Redesigning an antibody Fv against glucose-inhibited division protein B

The target is glucose-inhibited division protein B from Gammaproteobacteria, in a sequence that may be only one domain of it. The site sets a mixed chemical problem. Greasy and aromatic side chains lie on its strands, but basic and acidic residues stand among them, and a loop carries a proline. A binder must therefore cover nonpolar surface while giving each nearby charge a suitable partner. The binder is an antibody Fv, made of a heavy-chain variable domain (VH) and a light-chain variable domain (VL). Structures and outcomes alike were computed, not measured, so whether any of these designs binds is unknown.

Target sequence: MKPLLAAALCTLLLTACGTNSGVVTLETLVDMQNEYHGERVATRGVVRTFEKPRHYWIEDDKLNRVALQPEDQLPALVGRTVRVVGTFSYTPSTGRIITIEQMELEL

Starting design, VH and VL: VH: EVQLVQSGAEVKKPGESLKISCKGSGYSATSDLIGWVRQMPGKGLEWMGIINIQNNVIRYSPSFQGQVTISADKSISTAYLQWSSLKASDTAMYYCAREDVWLDNFDFWGQGTLVTVSS VL: DIQMTQSPSSLSASVGDRVTITCRASQSVSSILNWYQQKPGKAPKLLIYAASYLQSGVPSRFSGSGSGTDFTLTISSLQPEDFATYYCQQQRYVPWTFGQGTKVEVK

Predicted complex (target, then binder):
């Protein structure tokens, strides 16, 4: 099923063109990284890291990945699935980043 | 500067086991992701899989799932590629490479380990 | 799996020639397409990432273009050190796959 069907459902509800499902997959953020640049998004993934230099990102089981900033809440969440809301950005020099506004564990 | 140094060339017989290594060094020695790439004689490049050295999360290419074992020792910044029973068709050059997790590429490569399996 | 098909498989060229190599993906890989150079007995070296972005230290005579399924590597004026095999590689979907390679030989 193509993303166009999701857009059609959005139009049927007579709301803004965004979906009311709330959560955009990491796959969609990677596919449409230029479209989502500058947008506030909600997504989910497993928190990953390495230590030198210390970086944090979320990923899914297909290795779609988005970096997370700021990093202060993330050390305790490594290996856990989180839902995150924030501003998405993409450039070819920085990659995909969400600036976190809200984050919570997903059980 | 990141450097990946691989173990030396190996000459083996079919049925023997083998474990080759890829050691990272430099101030980014604990690179987040190390991939393994096979190059059969006269052939192109094949991605075999990738490991996050920090937590041993591994993803295999379906073509190599069950054929090799990827592992790591974080304490010495080393990734491994291992066969329990080599075949003549395993004769190839094996590269390790660091993935840049942010930019989706392999930006540093080891020098390669030539594995020769004589039948 | 996404098959990456390069054209041509080999070519003969002279120093100073403009060289163009194409890469076609069996499905869209967005812009997550890399180019590598490999000289005999050496490891591959990253040239281009994100379809068109030049890796640090790579000469400006190399350029890349394309998105979706059709990609091109161009060498604007071939130098003696450019005789090598070139590989495209998609990193959008696991398993990550390489083209079969294009050997650029001296004419």
């Amino acid at each position: 099923m193509k993303p166009l069907l999701a857009a059609a459902l959005c139009t049927l509800l007579l709301t803004a063109c965004g979906t009311n499902s709330g959560v955009v997959t990491l796959e969609t953020l990677v596919d449409m990284q230029n479209e989502y640049h500058g947008e506030r998004v909600a997504t989910r993934g497993v928190v990953r890291t390495f230590e030198k230099p210390r970086h944090y990102w979320i990923e899914d089981d297909k290795l779609n990945r988005v970096a997370l900033q700021p990093e202060d809440q993330l050390p305790a969440l490594v290996g856990r699935t989180v839902r995150v809301v924030g501003t998405f950005s993409y450039t070819p020099s920085t990659g995909r980043i969400i600036t976190i506004e809200q984050m919570e564990l997903e059980l | 500067e990141v450097q990946l140094v691989q173990s030396g060339a190996e000459v083996k017989k079919p049925g023997e086991s083998l474990k080759i290594s890829c050691k990272g060094s430099g101030y980014s020695a604990t690179s987040d992701l190390i991939g393994w790439v096979r190059q059969m004689p006269g052939k192109g490049l094949e991605w075999m899989g990738i490991i996050n050295i920090q937590n041993n999360v591994i993803r295999y290419s379906p073509s190599f799932q069950g054929q090799v074992t990827i592992s790591a020792d974080k304490s010495i910044s080393t990734a491994y590629l291992q066969w329990s029973s080599l075949k003549a068709s395993d004769t190839a050059m094996y590269y390790c490479a660091r993935e840049d997790v942010w930019l989706d590429n392999f930006d540093f490569w080891g020098q390669g380990t030539l594995v020769t399996v004589s039948s | 799996d996404i098959q990456m098909t390069q054209s041509p498989s080999s070519l003969s060229a002279s120093v100073g020639d403009r060289v163009t190599i194409t890469c076609r993906a069996s499905q869209s890989v967005s812009s997550i397409l890399n180019w590598y150079q490999q000289k005999p007995g050496k490891a591959p070296k990253l040239l281009i990432y994100a379809a068109s972005y030049l890796q640090s230290g790579v000469p400006s005579r190399f350029s890349g273009s394309g998105s979706g399924t059709d990609f091109t590597l161009t060498i604007s004026s071939l130098q003696p050190e450019d005789f090598a095999t070139y590989y495209c590689q998609q990193q959008r979907y696991v398993p990550w796959t390489f083209g079969q390679g294009t050997k650029v030989e001296v004419k």

Residues are numbered sequentially along each chain. In the starting model, VH covered the strands: Val101 in CDR-H3 packed on target Phe50, Trp57 and Arg65, while Glu99 and Asp104 formed salt bridges with target arginines. VL covered the helix: Arg92 in CDR-L3 formed a salt bridge with target Asp31 and hydrogen bonds to Asn64 and the backbone of Glu27, and also packed on Val30. Each design below was compared with the template, meaning the best design so far.

1. The first design combined two VH substitutions, p.Tyr27Trp in CDR-H1 and p.Glu99Met in CDR-H3. Together they were predicted to destabilize the complex by a large margin, and the template was kept. Tyr27 had made no steady contact with the target, but Glu99 had formed a salt bridge with target Arg65. Neither new side chain could be placed with confidence. Methionine has no charge to offer an arginine, which may explain part of the loss, although the two substitutions were not separated.

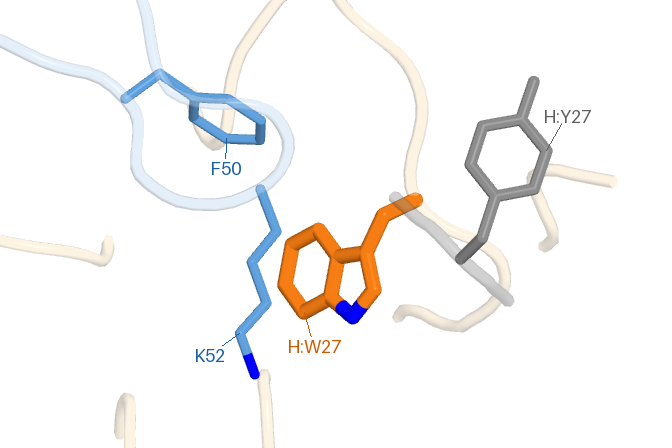
Close-up of VH p.Tyr27Trp, with the old side chain in gray, the new one in orange and target residues Phe50 and Lys52 in blue. Only one of the repeated predictions is pictured each time, with dashes for its possible hydrogen bonds; some don't hold up in repeat predictions, and the text doesn't count them.

2. Next came a single substitution in CDR-H1, VH p.Ser28Thr. It was predicted to be neutral, and the template stayed as it was. Ser28 had only grazed target Lys52 and Pro53, and Thr28 made no steady contact at all. Neighbouring Ser31 now packed on target Phe50. Serine and threonine are both small and hydroxyl-bearing, so a small effect at the edge of the interface is unsurprising.

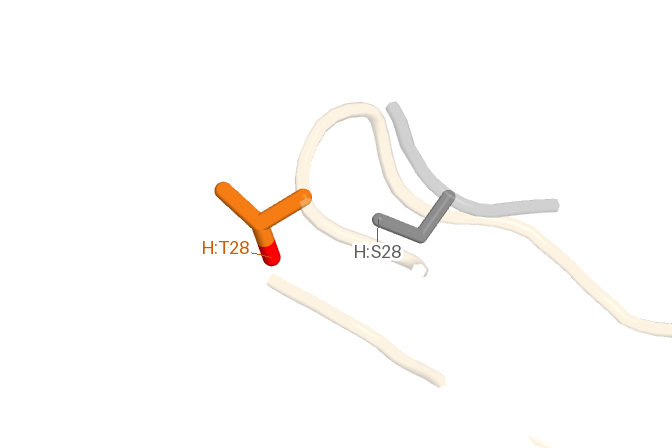
Close-up of VH p.Ser28Thr, with the old binder laid onto the new pose and no target residue close enough to be drawn.

3. This design paired VH p.Ile50His in CDR-H2 with VL p.Tyr49Lys, a framework position beside CDR-L2. The modelled interface deteriorated greatly, and neither substitution was carried forward. Ile50 had lightly touched target Leu63, and Tyr49 had packed on target Pro92. Neither replacement settled into a trustworthy position. Both exchanged a largely nonpolar surface for a more polar one, a plausible reason for the loss, though the share of each is unknown.

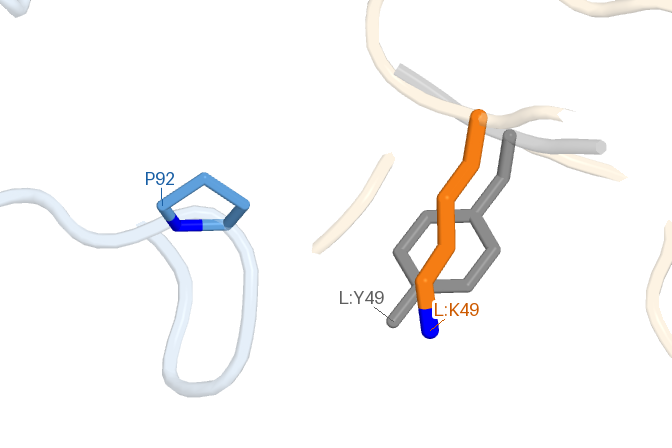
Close-up of VL p.Tyr49Lys, with target residue Pro92 drawn.

4. Two VH substitutions were then made together, p.Leu33Tyr in CDR-H1 and p.Trp102Leu in CDR-H3. The pair was predicted to strengthen binding, and both became part of the template. Leu33 had merely brushed target Arg65; Tyr33 hydrogen-bonded to target Glu59 and packed on Leu63 and Arg65. Leu102 kept the packing on target His55 but gave up that on Ala67. Elsewhere, Leu103 now packed on target Thr94, while Asp104 lost its salt bridge with Arg65 and kept the one with Arg96. Tyrosine can combine ring packing with a polar contact, which may have helped, but the pair was not tested apart.

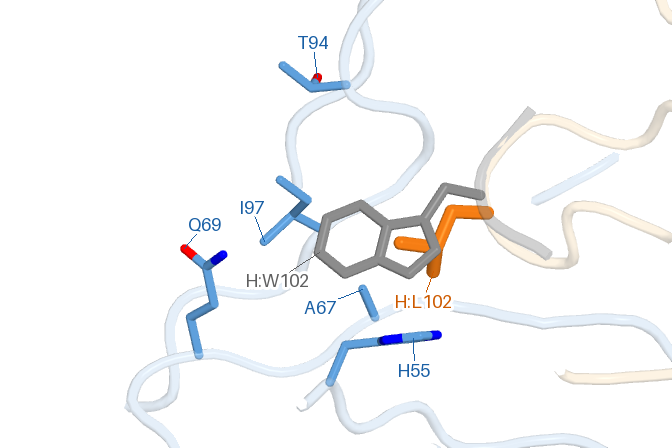
Close-up of VH p.Trp102Leu, with target residues His55, Ala67, Gln69, Thr94 and Ile97 drawn.

5. Three substitutions followed: VH p.Gln54Ser in CDR-H2, VH p.Leu103Thr in CDR-H3 and VL p.Ile32Gln in CDR-L1. The combination was predicted to be deleterious, and the template did not change. Gln54 had packed on target Phe50, a contact that Ser54 did not replace. Thr103 packed on target Ser93 instead of Thr94, and Gln32 made the same light touches on Val30, Gln33 and Arg96 as the isoleucine had. Tyr33 gained packing on target Trp57, evidently without compensating. Shorter side chains at 54 and 103 may have cost some nonpolar cover, but the design cannot say which substitution mattered.

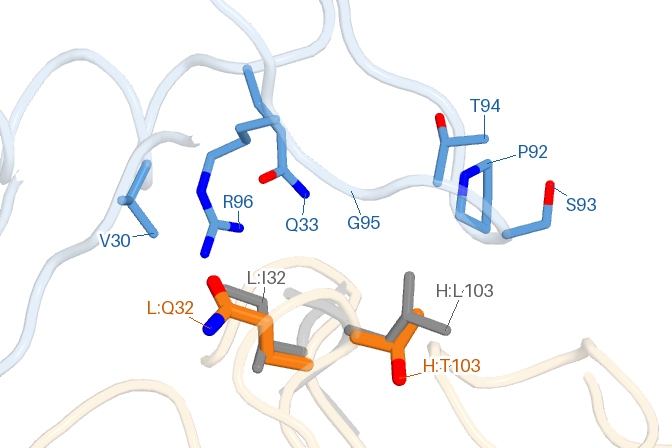
Close-up of VH p.Leu103Thr and VL p.Ile32Gln, with target residues Val30, Gln33, Pro92, Ser93, Thr94, Gly95 and Arg96 drawn.

6. Here VH p.Asp104Lys in CDR-H3 was joined by VL p.Val94Gly in CDR-L3. Binding was predicted to weaken severely, so neither was kept. Asp104 had formed a salt bridge with target Arg96. Lys104 instead hydrogen-bonded to the backbone of target Leu63 and brought its positive charge close to Arg65. Gly94 lost the light contact that Val94 had made with target Lys62 and Leu63. New contacts from Val101 and Leu102, to target Arg65 and Ala67, did not rescue the design. Reversing the charge beside arginines is a likely contributor, though the glycine may have added to the damage.

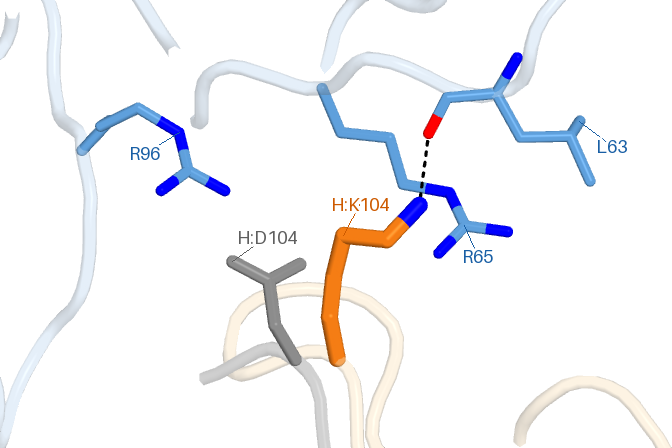
Close-up of VH p.Asp104Lys, with target residues Leu63, Arg65 and Arg96 drawn.

7. Three gentler-looking substitutions were combined: VH p.Leu102Val and p.Asp104Asn, both in CDR-H3, and VL p.Arg92Lys in CDR-L3. They were nevertheless predicted to destabilize the complex strongly, and the template stood. None of the three new side chains had a dependable modelled position. At stake were the packing of Leu102 on target His55, the salt bridge from Asp104 to Arg96, and the whole set of Arg92 contacts. Asparagine resembles aspartate in size but lacks its charge, one possible reason among several that the design leaves entangled.

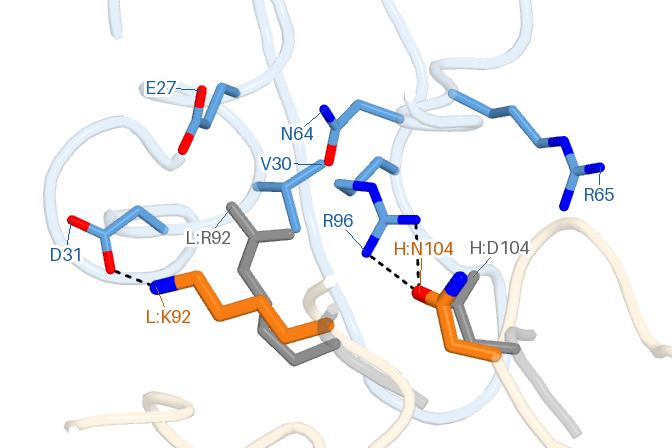
Close-up of VL p.Arg92Lys and VH p.Asp104Asn, with target residues Glu27, Val30, Asp31, Asn64, Arg65 and Arg96 drawn.

8. A lone substitution in CDR-H3, VH p.Leu102Ala, was predicted to make little difference, and the leucine remained in the template. Leu102 had packed on target His55; the smaller Ala102 only skimmed Thr94, Gly95 and Arg96. Neighbouring Leu103 also lost its packing on target Thr94. Those losses would suggest a poorer result, so the contacts do not explain why the prediction held steady.

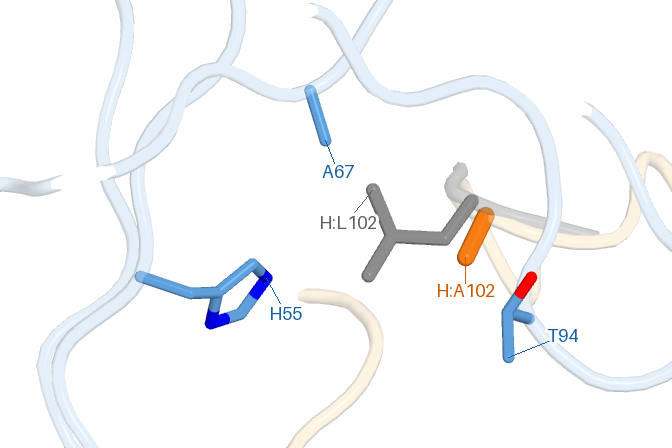
Close-up of VH p.Leu102Ala, with target residues His55, Ala67 and Thr94 drawn.

9. CDR-H2 was then changed alone, by VH p.Ile50Thr. The modelled interface deteriorated plainly, and isoleucine was retained. Ile50 had lightly touched target Leu63 and Arg65, whereas Thr50 touched only Leu63. Threonine is more polar than isoleucine and covers less nonpolar surface, which may be why even this modest contact mattered.

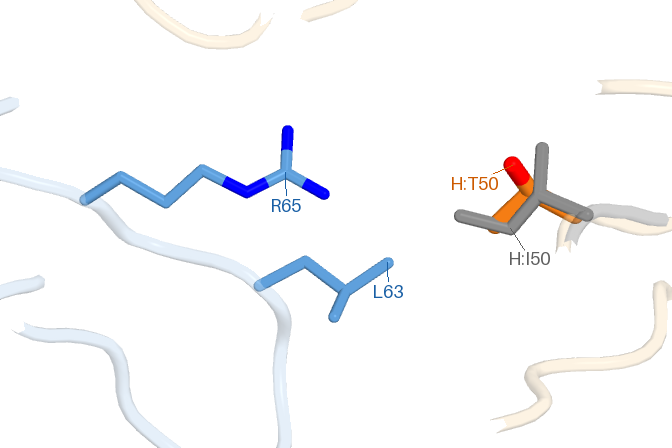
Close-up of VH p.Ile50Thr, with target residues Leu63 and Arg65 drawn.

10. Two aromatic residues entered VL together, p.Tyr49Trp in the framework and p.Arg92Phe in CDR-L3. The design was predicted to be highly deleterious and was not carried forward. Tyr49 had made slight contact with target Pro92 and Ser93; Arg92 had held Asp31 by a salt bridge, with its other polar contacts around it. Neither new ring was placed reliably. Phenylalanine cannot pair with an acid's charge, a probable part of the loss, but Trp49 could have contributed too.

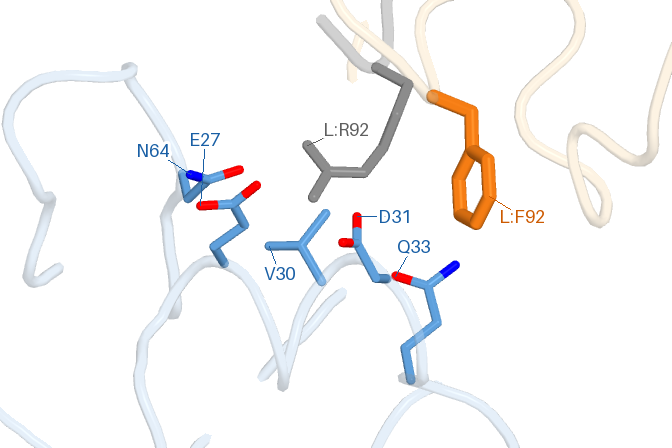
Close-up of VL p.Arg92Phe, with target residues Glu27, Val30, Asp31, Gln33 and Asn64 drawn.

11. With VL p.Arg92Asp, the same CDR-L3 position was changed on its own. Binding was predicted to weaken by a wide margin, and Arg92 stayed. The salt bridge with target Asp31, the hydrogen bonds to Asn64 and the Glu27 backbone, and the packing on Val30 all disappeared. In their place, Asp92 put a negative charge close to target Asp31. Ser30 and Tyr93 now packed on Asp31, but that was no substitute. Repulsion between like charges fits the result well.

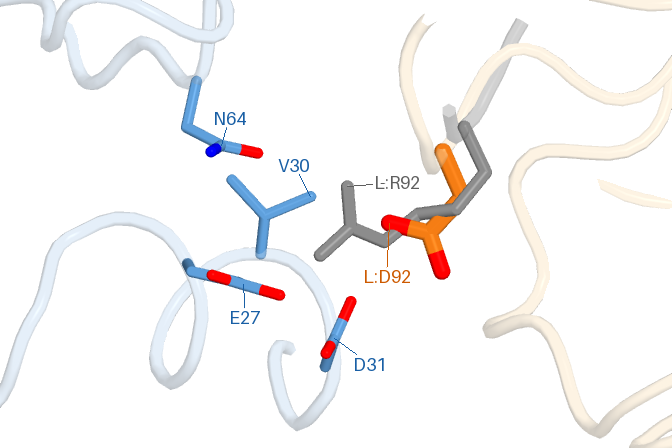
Close-up of VL p.Arg92Asp, with target residues Glu27, Val30, Asp31 and Asn64 drawn.

12. In CDR-H1, VH p.Ser31Leu was predicted to be neutral, leaving the template as before. Serine had made only a slight contact with target Phe50, and leucine did no more. Added nonpolar bulk probably brings little when it does not settle against the surface.

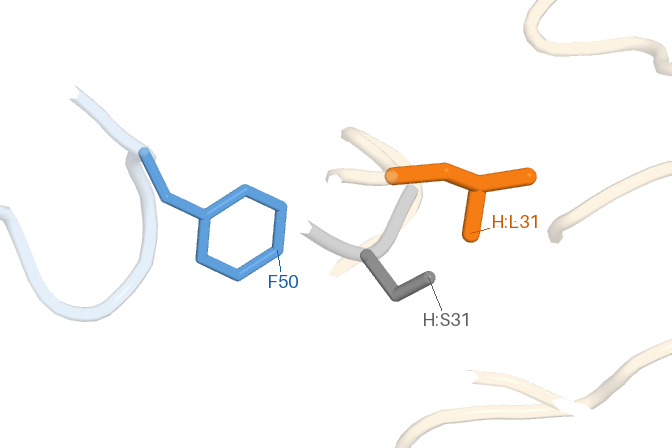
Close-up of VH p.Ser31Leu, with target residue Phe50 drawn.

13. This design joined VH p.Thr30Phe in CDR-H1 to two VL substitutions, p.Tyr53Arg in CDR-L2 and p.Arg92Tyr in CDR-L3. It was predicted to destabilize the complex heavily, and none of the three was kept. Thr30 had lightly met target Phe50, Tyr53 had packed on Pro92 and Ser93, and Arg92 had anchored the helix side. No replacement could be positioned with confidence. Tyrosine has no positive charge for target Asp31, which may account for some of the damage.

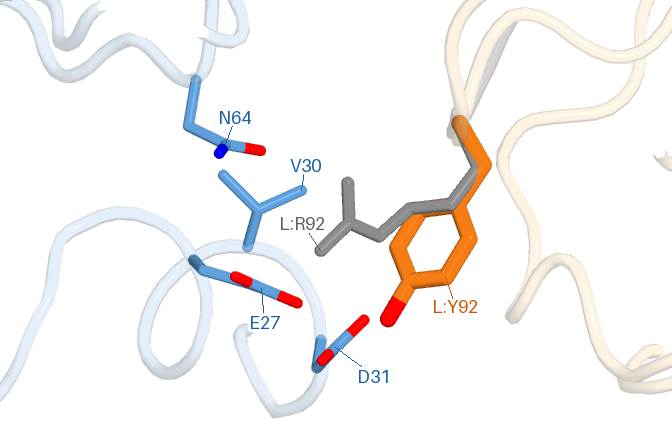
Close-up of VL p.Arg92Tyr, with the variant laid onto the earlier design's pose and target residues Glu27, Val30, Asp31 and Asn64 drawn.

14. Three VH substitutions came next: p.Thr30Val and p.Tyr33Met in CDR-H1, and p.Leu103Ala in CDR-H3. The modelled interface became much worse, and the template was unchanged. Met33 packed on target Phe50 but lost the hydrogen bond to Glu59 and the packing on Leu63 and Arg65. Ala103 exchanged packing on Thr94 for a faint touch on Pro92, and Val30 made no steady contact. Asp104 regained a salt bridge with target Arg65, yet the design still fell. Methionine's lack of a hydroxyl group may matter here, though the three effects cannot be divided.

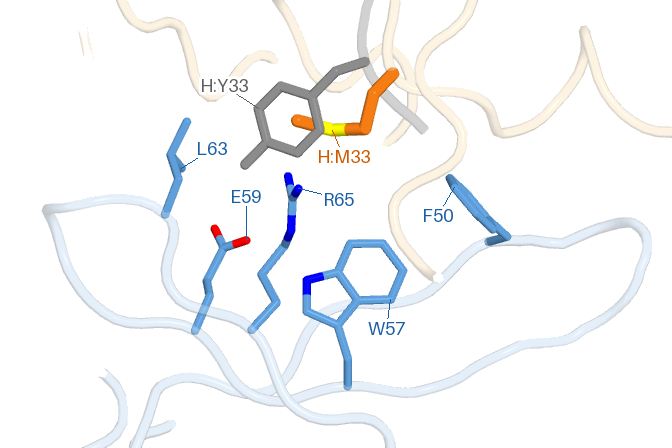
Close-up of VH p.Tyr33Met, with target residues Phe50, Trp57, Glu59, Leu63 and Arg65 drawn.

15. A single CDR-H1 substitution, VH p.Tyr27His, was predicted to leave binding about the same, so Tyr27 remained. Tyrosine had only lightly touched target Lys52, while His27 packed on it. Both side chains are aromatic, which may be why the exchange was tolerated; the closer contact brought no clear predicted gain.

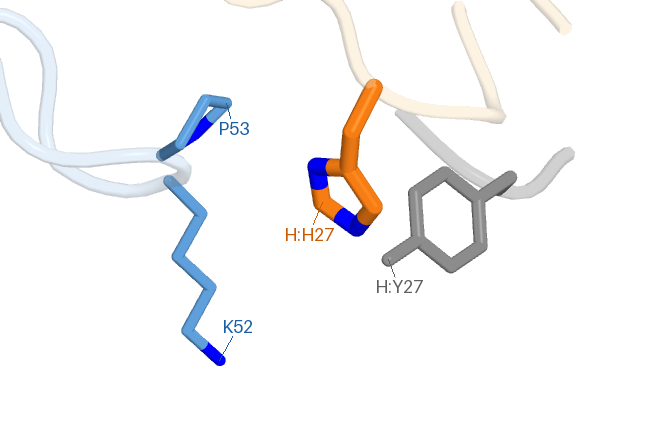
Close-up of VH p.Tyr27His, with the old binder laid onto the new pose and target residues Lys52 and Pro53 drawn.

16. In CDR-L3, VL p.Val94Leu was made alone. It was predicted to be beneficial, and Leu94 joined the template. Val94 had scarcely reached target Lys62 and Leu63; Leu94 packed on both. The larger nonpolar side chain probably covers this patch more fully.

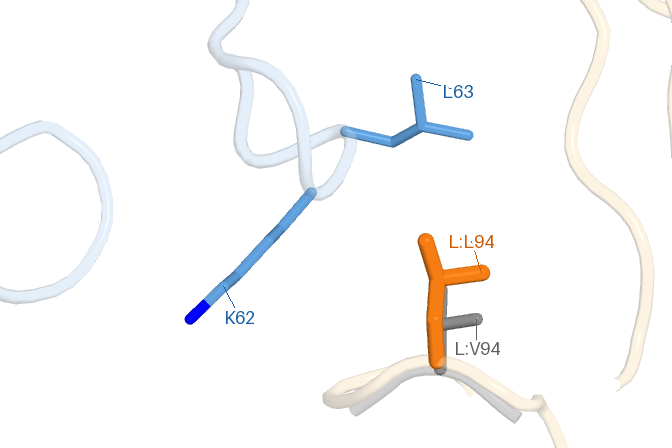
Close-up of VL p.Val94Leu, with target residues Lys62 and Leu63 drawn.

17. Three substitutions were added to that template: VH p.Ser28Gly in CDR-H1, with VL p.Ser30Thr and p.Ser31Asn in CDR-L1. As a set they were predicted to stabilize the complex, and all three were carried forward. Gly28 formed a backbone-to-backbone hydrogen bond with target Lys52. Thr30 packed on target Asp31, and Asn31 hydrogen-bonded to Gln33 and Tyr90, where the serines had made only passing contacts. In VH, Ala29 packed on Phe50, Ser31 packed on Trp57, and the backbone of Thr30 hydrogen-bonded to His55. Asparagine's polar amide suits polar neighbours, but credit belongs to the set, not to any one member.

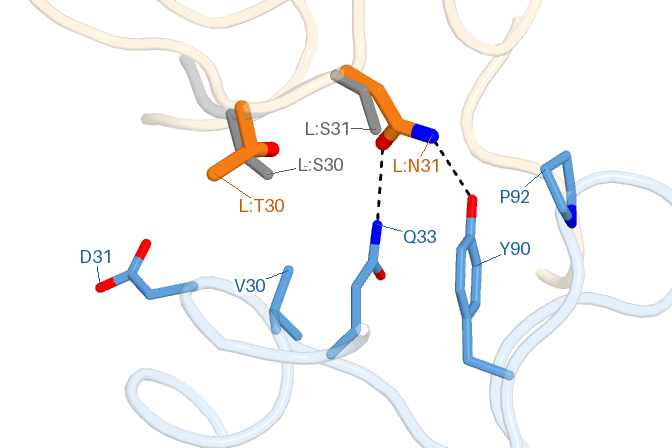
Close-up of VL p.Ser31Asn and p.Ser30Thr, with target residues Val30, Asp31, Gln33, Tyr90 and Pro92 drawn.

18. The last design brought together VH p.Arg59Tyr in CDR-H2, VL p.Thr30Trp in CDR-L1 and VL p.Arg92His in CDR-L3. It was predicted to be severely deleterious, and the template was retained. Tyr59 still packed on target Leu63 but lost the hydrogen bond to the backbone of Asp61. Trp30 packed on Asp31 and hydrogen-bonded to it. His92 kept a hydrogen bond to Asp31 and packing on Val30, but not the salt bridge or the contacts with Glu27 and Asn64. Several CDR-H1 contacts also vanished. Histidine is shorter than arginine and less reliably charged, a reasonable partial explanation for a combined result.

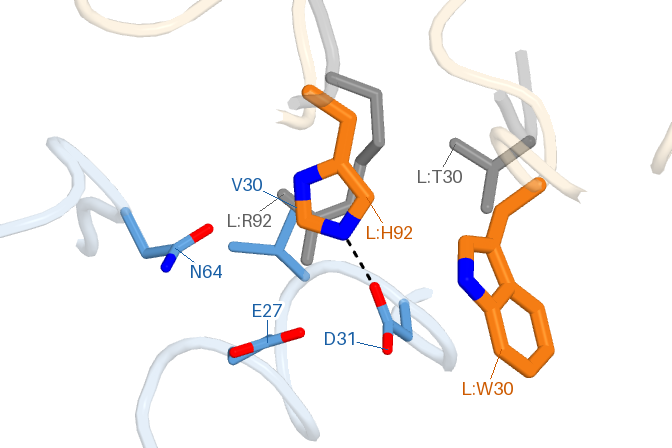
Close-up of VL p.Arg92His and p.Thr30Trp, with target residues Glu27, Val30, Asp31 and Asn64 drawn.

The best design overall was therefore the one completed in paragraph 17. Relative to the start, it carries VH p.Ser28Gly, p.Leu33Tyr and p.Trp102Leu, and VL p.Ser30Thr, p.Ser31Asn and p.Val94Leu. Its predicted improvement over the starting design was large.

Final design, VH and VL: VH: EVQLVQSGAEVKKPGESLKISCKGSGYGATSDYIGWVRQMPGKGLEWMGIINIQNNVIRYSPSFQGQVTISADKSISTAYLQWSSLKASDTAMYYCAREDVLLDNFDFWGQGTLVTVSS VL: DIQMTQSPSSLSASVGDRVTITCRASQSVTNILNWYQQKPGKAPKLLIYAASYLQSGVPSRFSGSGSGTDFTLTISSLQPEDFATYYCQQQRYLPWTFGQGTKVEVK

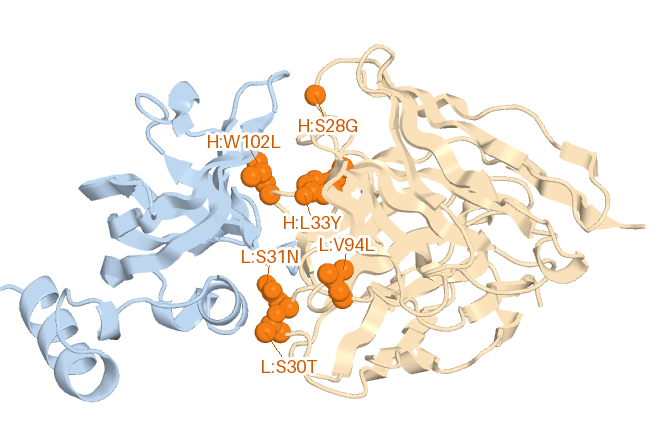
The whole final complex, with the target in pale blue, the binder in pale orange and the side chains that differ from the start shown as orange spheres.

What this target wants from a binder, according to the predictions, is charge matching around a nonpolar core. The clearest position is VL 92, facing target Asp31, Glu27 and Asn64. Arginine is favored there: aspartate alone was strongly unfavorable, and lysine, phenylalanine, tyrosine and histidine all appeared in poor combinations. On the VH side, an acid at 104 suits target Arg96; lysine and asparagine both accompanied large losses. Glu99, opposite Arg65, is also worth keeping, though its only replacement was tested alongside another.

For nonpolar cover, leucine at VL 94 is favored over valine against target Lys62 and Leu63, and isoleucine at VH 50 over threonine. Tyrosine at VH 33 looks useful for reaching Glu59, Leu63 and Arg65, and tyrosine at VL 49 looks worth keeping near Pro92, but both lessons rest on combined substitutions. So does the apparent benefit of Gly28 in VH with Thr30 and Asn31 in VL.

Some positions are more forgiving. Single substitutions at VH 27, 28, 31 and 102 were predicted to be neutral, so a gained or lost contact there is a weak guide. The predictions advise most strongly against placing an acid beside Asp31, and they also caution against a base near Arg65 and Arg96 or a more polar side chain at VH 50.